A leucine on one of the target's helices, flanked by a serine and a glutamine, is the landmark of this site, and the starting nanobody gathers all three of its CDR loops around it. The target is a ParB/Sulfiredoxin domain-containing protein from Erysipelotrichaceae, possibly just one domain of it.

Target sequence: MINKKVHISKIHFTYVESEALIDSIAKRGVAIAVQVNMHDDYYECVDGNKRLTACKILSLQDKKFEMVPVMIMNDYSKAGSAFWGNTQNKH

Starting nanobody: QVQLVESGGGVVQAGGSLRLSCAASGSNVKDLPFAWYRQAPGNVRRLVAAIPADDSDPNYEDSVRGRFTISRDNAENTVSLQMNSLKPEDTAIYYCNVFSISAASRRLERSWGQGTQVTVSS

Structure prediction before any mutation:
């Protein structure tokens, strides 16, 4: 699993607002990284739709919220591992 | 406290156009993020279009991109939504919204209008 920051435009997610979470993230940032699966040219949200929605709203005020901390759950590496390469081969 | 009043809603045939306007009072909105949301029956309120606080390029929901244009008029303290090529799916109550992060409380403070109905008949 890899933690890094990803620009929100690269993440596909379902829009779900939470006022309490927007307030929390405005004060403290994203404390728990959003869980994503990495695809060739985008990330798919596994868990964190409300956090992503909050970041999208807050980025209208402050662009720093466009960079979202993510945890990549499907850990596909470009380092040439035959099992974990750029191709999907789990099934 | 910012007070927002929407206007310009109504009934229009598919393919038609409407211009929504949001008049702000009680505060200057020129340096704040401004957004239009809509709520269709049975659905949650969703972001349609927004102008970031730094007045960079507006954001649009994918289904309205190229058809809707959000703009700000600082002289009139208004924000508008020009809606072209309207579809029945655009039928909803449209709300304008402005927000800021309060320096005192560090909380998100949002102001909403009462909403204006847009109905697009086929």
């Amino acid at each position: 699993m890899i933690n890094k920051k990803v620009h929100i435009s690269k993440i596909h997610f379902t829009y779900v607002e939470s006022e309490a979470l927007i307030d929390s993230i405005a004060k403290r940032g994203v404390a728990i990284a959003v869980q994503v699966n990495m695809h060739d040219d985008y990330y798919e949200c596994v868990d964190g739709n409300k956090r992503l929605t909050a970041c999208k709203i807050l980025s209208l005020q402050d662009k720093k919220f466009e960079m979202v901390p993510v945890m990549i759950m499907n850990d596909y590496s470009k380092a040439g591992s035959a099992f974990w390469g750029n191709t999907q081969n789990k099934h | 406290q910012v007070q927002l009043v929407e206007s310009g809603g109504g009934v229009v045939q598919a393919g038609g156009s409407l211009r929504l306007s949001c008049a702000a009072s009680g505060s200057n909105v020129k340096d704040l993020p401004f957004a239009w949301y809509r709520q269709a029956p049975g659905n949650v309120r969703r972001l349609v279009a927004a102008i970031p606080a730094d007045d960079s390029d507006p954001n649009y929901e994918d289904s309205v991109r190229g058809r809707f244009t959000i703009s700000r008029d600082n002289a009139e303290n208004t924000v508008s939504l020009q809606m072209n090529s309207l579809k029945p799916e655009d039928t909803a109550i449209y709300y304008c919204n402005v927000f800021s992060i309060s320096a005192a409380s560090r909380r998100l403070e949002r102001s909403w209008g009462q909403g204006t109905q847009v109905t697009v008949s086929s």

All structures and verdicts here come from computed predictions of the interface, not from measured affinities. Numbering runs sequentially along each chain, so the landmark is target L60. Mutations are always in the binder, and each step is compared with the baseline, the best design so far.

## Step 1: CDR3 arginines

After R107->Y and R110->H, predicted binding deteriorates sharply. Binder R110 had formed a salt bridge with target E17, while R107 only grazed target D23 and K27. The variant cannot be placed reliably, but losing positive charge beside acidic residues is a plausible cause.

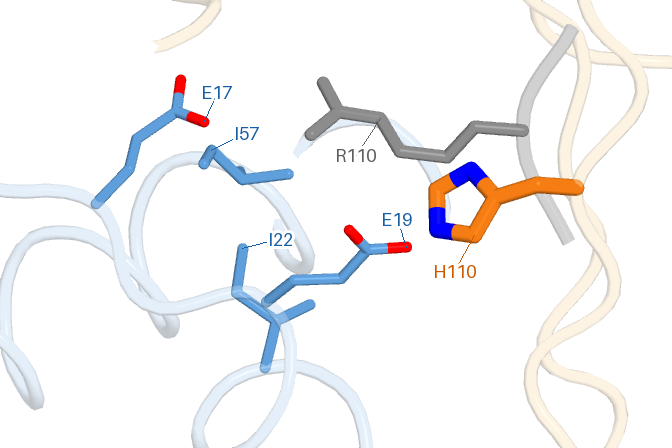
R110->H near target E17, E19, I22 and I57, with the old side chain gray, the new one orange and target residues blue. Here and below, any dashes link polar atoms that lie close in one sampled model; the text goes by what most predictions agree on, which may be fewer bonds.

## Step 2: Positions 54, 105 and 106

With D54->Y, S105->Q and R106->D in place, the binder is expected to bind less well. R106 had rested against target K27, while D54 and S105 brushed target K63 and K27, respectively. The new pose is too uncertain to explain the loss.

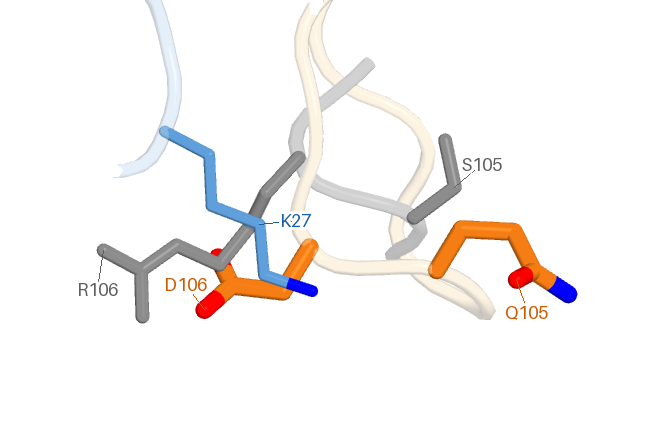
R106->D and S105->Q beside target K27.

## Step 3: Positions 106 and 108

With R106->K and L108->F, predicted binding improves. K106 keeps the contact with target K27. F108 retains the leucine's contact with target I22 and backbone hydrogen bond to D23, and extends to E19, I57 and L58. The ring probably covers this largely hydrophobic patch more fully. Both mutations enter the baseline.

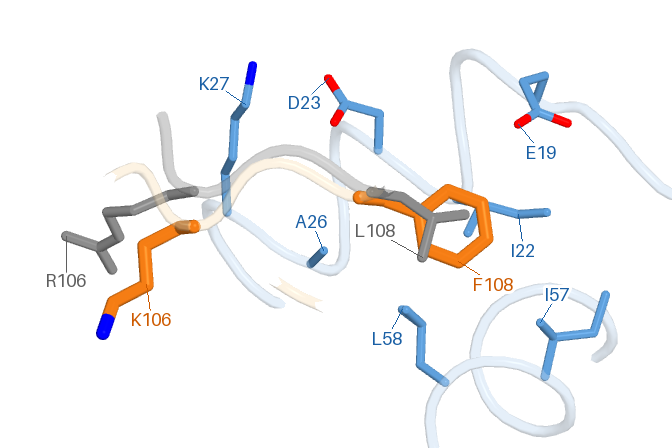
L108->F and R106->K near target I22, D23, K27, I57 and L58, with the old binder laid onto the new pose.

## Step 4: Aromatics at 53 and 106

Following A53->F and K106->W, modelled binding falls steeply. A53 had made a backbone-to-backbone hydrogen bond with target L60 and touched Q61, and K106 had met target K27. Either ring might be hard to accommodate, but there is no trustworthy pose to check.

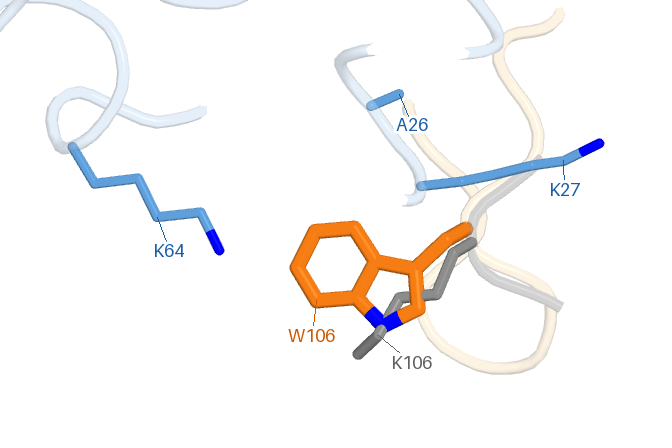
K106->W near target A26, K27 and K64.

## Step 5: Smaller residues at 50 and 99

Carrying A50->G and F99->A, the binder is predicted to bind far better. G50 now only skims target L60, and A99 trades the ring's contacts with target I57 and L60 for a backbone hydrogen bond to Q61.

Removing bulk seems to let the nanobody settle differently. Its framework L47 gains a backbone hydrogen bond to target Y15 and contact with K56, and binder R107 forms a salt bridge with target D23. Binder Y37 leaves target E17, and binder R46 loses a hydrogen bond to Y15. Both mutations are kept.

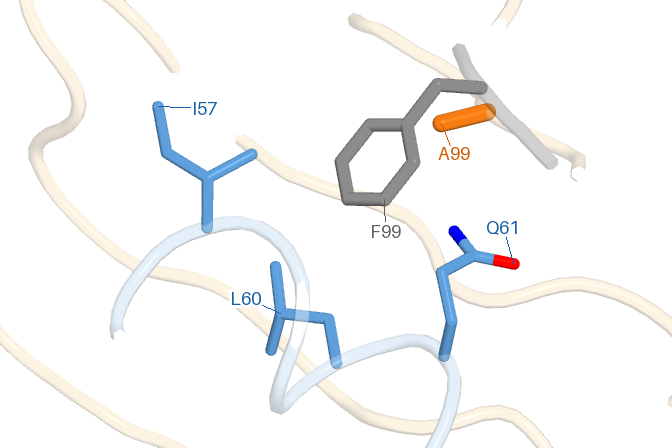
F99->A beside target I57, L60 and Q61.

## Step 6: Positions 52 and 59

With P52->I and N59->W, predicted binding weakens greatly. I52 still meets target L60 and adds K63, but W59 replaces a hydrogen bond to the target K56 backbone with simple packing. Binder R107 also loses its salt bridge. Extra surface contact apparently fails to compensate.

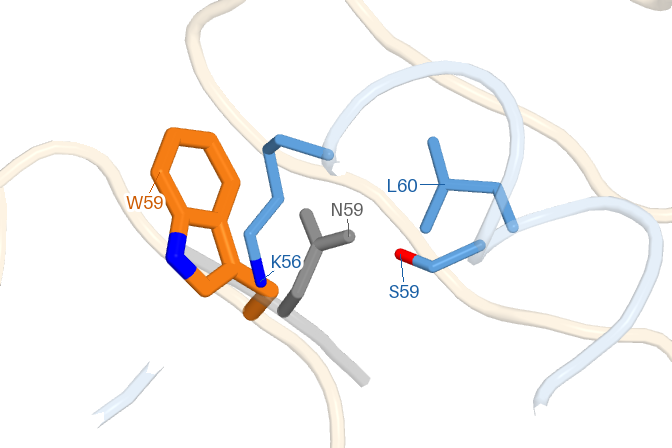
N59->W near target K56, S59 and L60.

## Step 7: Positions 52 and 57

After P52->I and D57->E, computed binding drops a long way, and no dependable pose emerges. P52 had lain against target L60, whereas binder D57 had no lasting contact. P52->I is shared with the previous step, hinting that proline's rigidity helps shape CDR2.

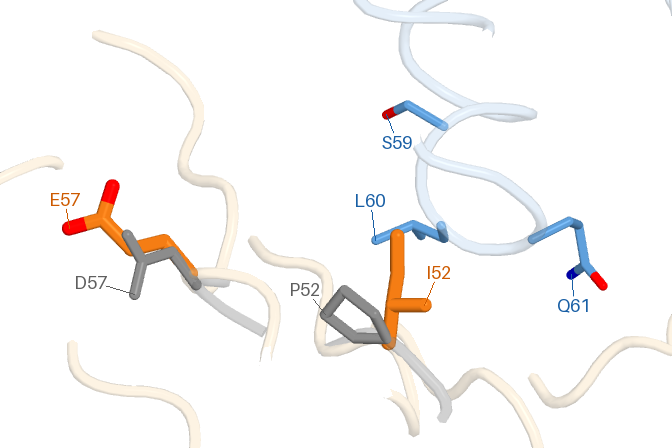
P52->I and D57->E near target S59, L60 and Q61, with the variant laid onto the earlier design's pose.

## Step 8: Positions 53, 57 and 99

With A53->L, D57->E and A99->Q in place, the binder is expected to bind better. L53 restores the backbone pairing with target L60, which A53 by now only grazed, and touches Q61. Q99 gives up alanine's bond to Q61, but hydrogen-bonds to the target I57 backbone and leans on L60. Glutamine plausibly suits a spot offering both polar backbone and a greasy side chain.

Binder E57 makes no stable contact. Binder D54 gains target K63, while R107 loses its bridge to target D23 and F108 its contact with Q61. All three mutations join the baseline.

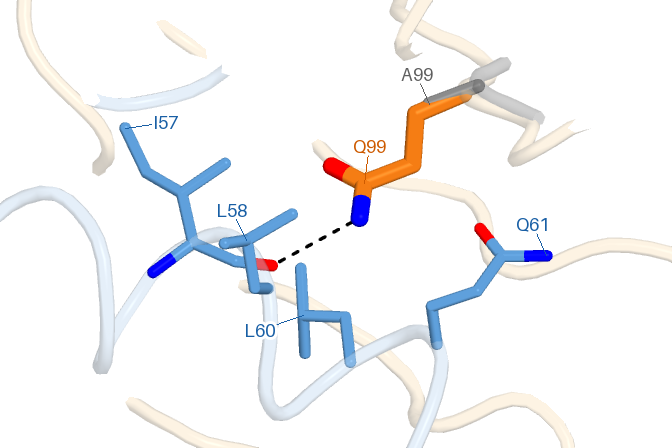
A99->Q among target I57, L58, L60 and Q61.

## Step 9: Positions 33 and 106

With P33->A and K106->Y, predicted binding weakens. Y106 still meets target K27, but A33 touches only L60 where proline also reached Q61. That lost coverage may matter, as may the lost charge at 106.

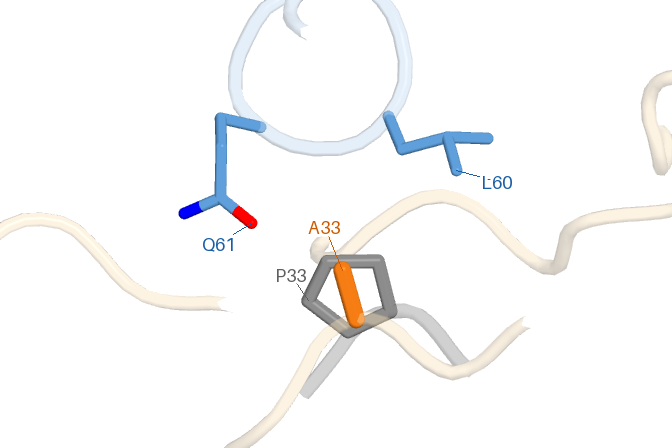
P33->A beside target L60 and Q61.

## Step 10: Positions 53 and 106

After L53->P and K106->R, modelled binding remains comparable. Proline has no backbone NH to donate, and the pairing with target L60 disappears, as does binder D54's contact with target K63. New hydrogen bonds from binder N59 and Y60 to target K56 may offset this. R106 meets target K27 as lysine did. The baseline stays.

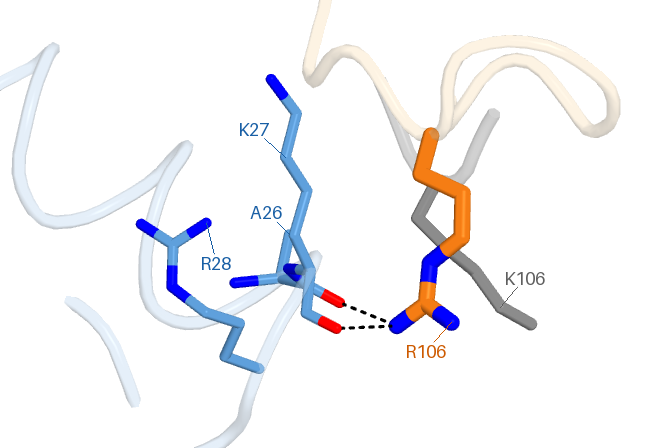
K106->R near target A26, K27 and R28.

## Step 11: Positions 33 and 59

Given P33->Y and N59->M, the binder is predicted to bind worse. Y33 keeps target L60 and Q61, and M59 presses more closely against target K56 and L60. However, binder P52, L53 and D54 lose their respective packing with L60, backbone bond to it and contact with K63. The larger residues may nudge CDR2 away.

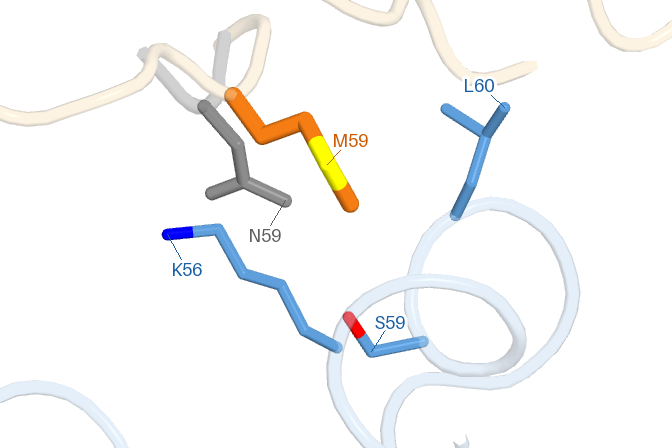
N59->M near target K56, S59 and L60.

## Step 12: Positions 54, 56 and 99

With D54->Q, S56->Q and Q99->M, computed binding weakens sharply. Binder Q54 lets go of target K63, and Q56 touches that lysine without serine's hydrogen bond. M99 lies against target I57, L58 and L60 but cannot make glutamine's backbone-directed bond. Hydrophobic contact seems a poor exchange for these polar links.

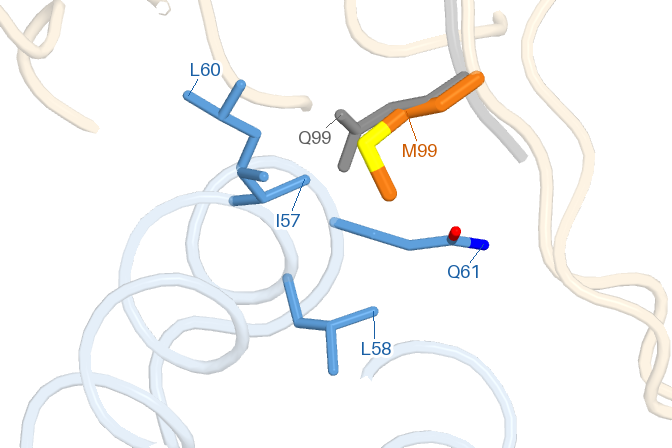
Q99->M among target I57, L58, L60 and Q61.

## Step 13: Positions 50 and 53

Following G50->M and L53->S, predicted binding deteriorates greatly. S53 keeps the backbone pairing with target L60 and adds a hydrogen bond there, but loses Q61. M50 fills space against target K56 and L60. Binder D54 gains a salt bridge with target K63, yet binder R46 and L47 lose contacts around target Y15 and K56, and Y37 returns to target E17. This partly reverses step 5, suggesting that a side chain at 50 shifts the framework.

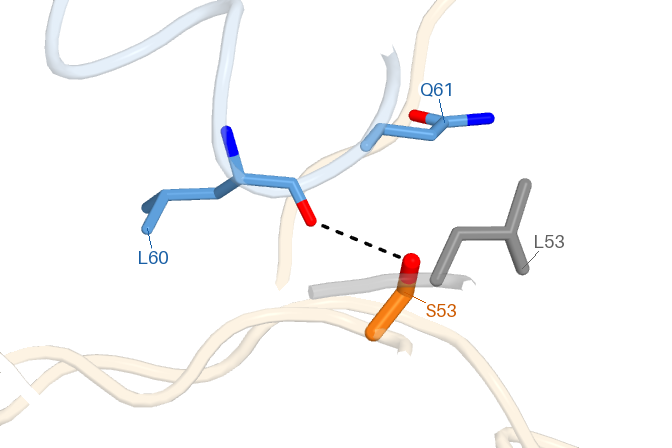
L53->S beside target L60 and Q61.

## Step 14: Positions 52 and 108

With P52->V and F108->I in place, the binder is expected to bind less well. V52 keeps target L60 and adds K63. I108 holds target I22 and the backbone bond to D23 but misses I57 and L58, as the original leucine did. This supports a role for the ring's reach, although proline is lost too.

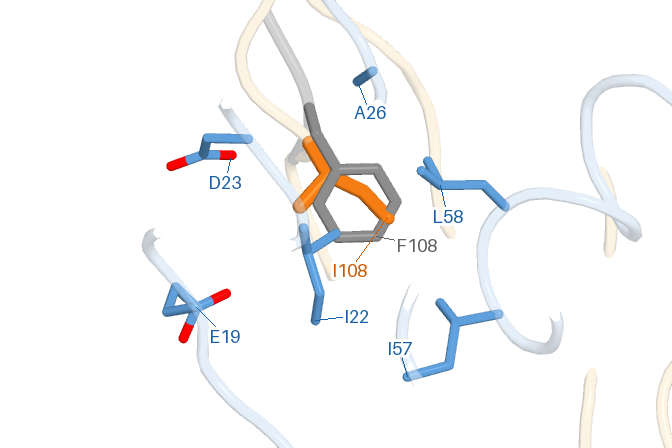
F108->I near target I22, D23, I57 and L58.

## Step 15: Positions 54 and 99

With D54->R and Q99->H, modelled binding declines. H99 preserves the hydrogen bond to the target I57 backbone and the contact with L60. R54 loses target K63, perhaps because arginine and lysine repel, making it the likelier culprit.

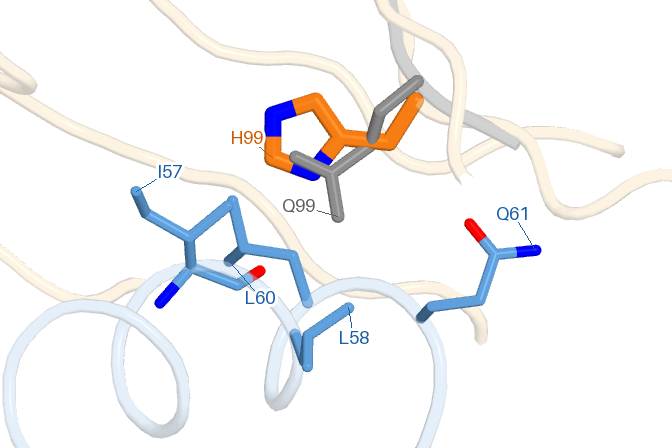
Q99->H among target I57, L58, L60 and Q61.

## Step 16: Positions 50 and 99

After G50->A and Q99->F, predicted binding falls steeply. These starting residues both rest against target L60 again, but the hydrogen bond to target I57 goes. Binder L47 loses its bond to target Y15 and contact with K56, D54 leaves target K63, and binder K106 approaches the like-charged target K64. Mirroring step 5, this suggests that the pair obstructs the preferred seating.

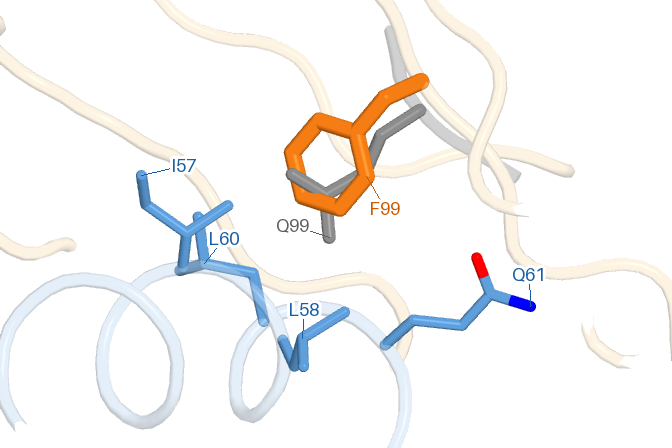
Q99->F among target I57, L58, L60 and Q61.

## Step 17: Positions 52 and 101

Bearing P52->V and I101->D, the binder is predicted to bind worse. V52 still meets target L60, but D101 scarcely reaches target Q61, which isoleucine had covered. Binder D54 and K106 also lose target K63 and K27, respectively. Both loops may sit less snugly.

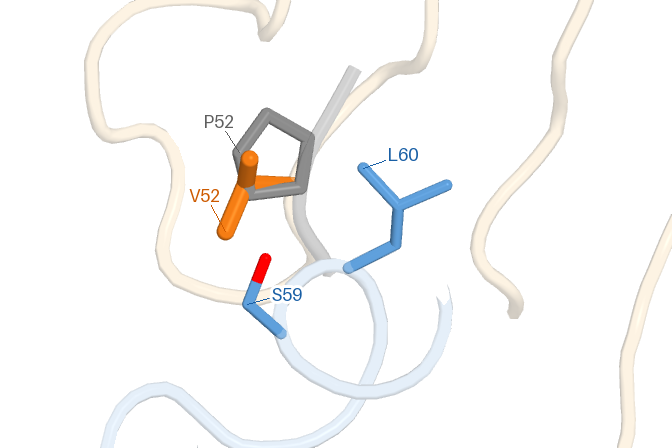
P52->V beside target S59 and L60.

## What the target wants

The best design comes from step 8. It differs from the start by A50->G, A53->L, D57->E, F99->Q, R106->K and L108->F, and is predicted to bind far better, with a confidently modelled interface.

Final nanobody: QVQLVESGGGVVQAGGSLRLSCAASGSNVKDLPFAWYRQAPGNVRRLVAGIPLDDSEPNYEDSVRGRFTISRDNAENTVSLQMNSLKPEDTAIYYCNVQSISAASKRFERSWGQGTQVTVSS

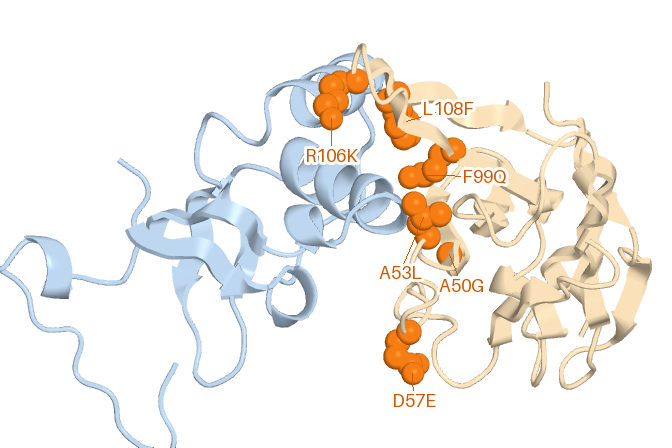
The final complex, with the target pale blue, the binder pale orange and side chains that differ from the start as orange spheres.

Since mutations always came in groups, individual preferences remain inferences. The predictions favor surrounding target L60 and Q61 with compact prolines at binder 33 and 52, and nonpolar L53 and I101. They favor glycine at 50 and a hydrogen-bonding glutamine at 99, with framework R46 and L47 against target Y15. An aromatic ring at 108 suits the patch of target I22, I57 and L58.

At the edges, the predictions favor binder R110 opposite target E17 and E19, acidic D54 and small polar S56 beside target K63, and lysine or arginine at 106 against target K27. They disfavor replacing either proline, adding bulk at 50 or 59, putting a large, purely nonpolar side chain at 99, or placing positive charge at 54.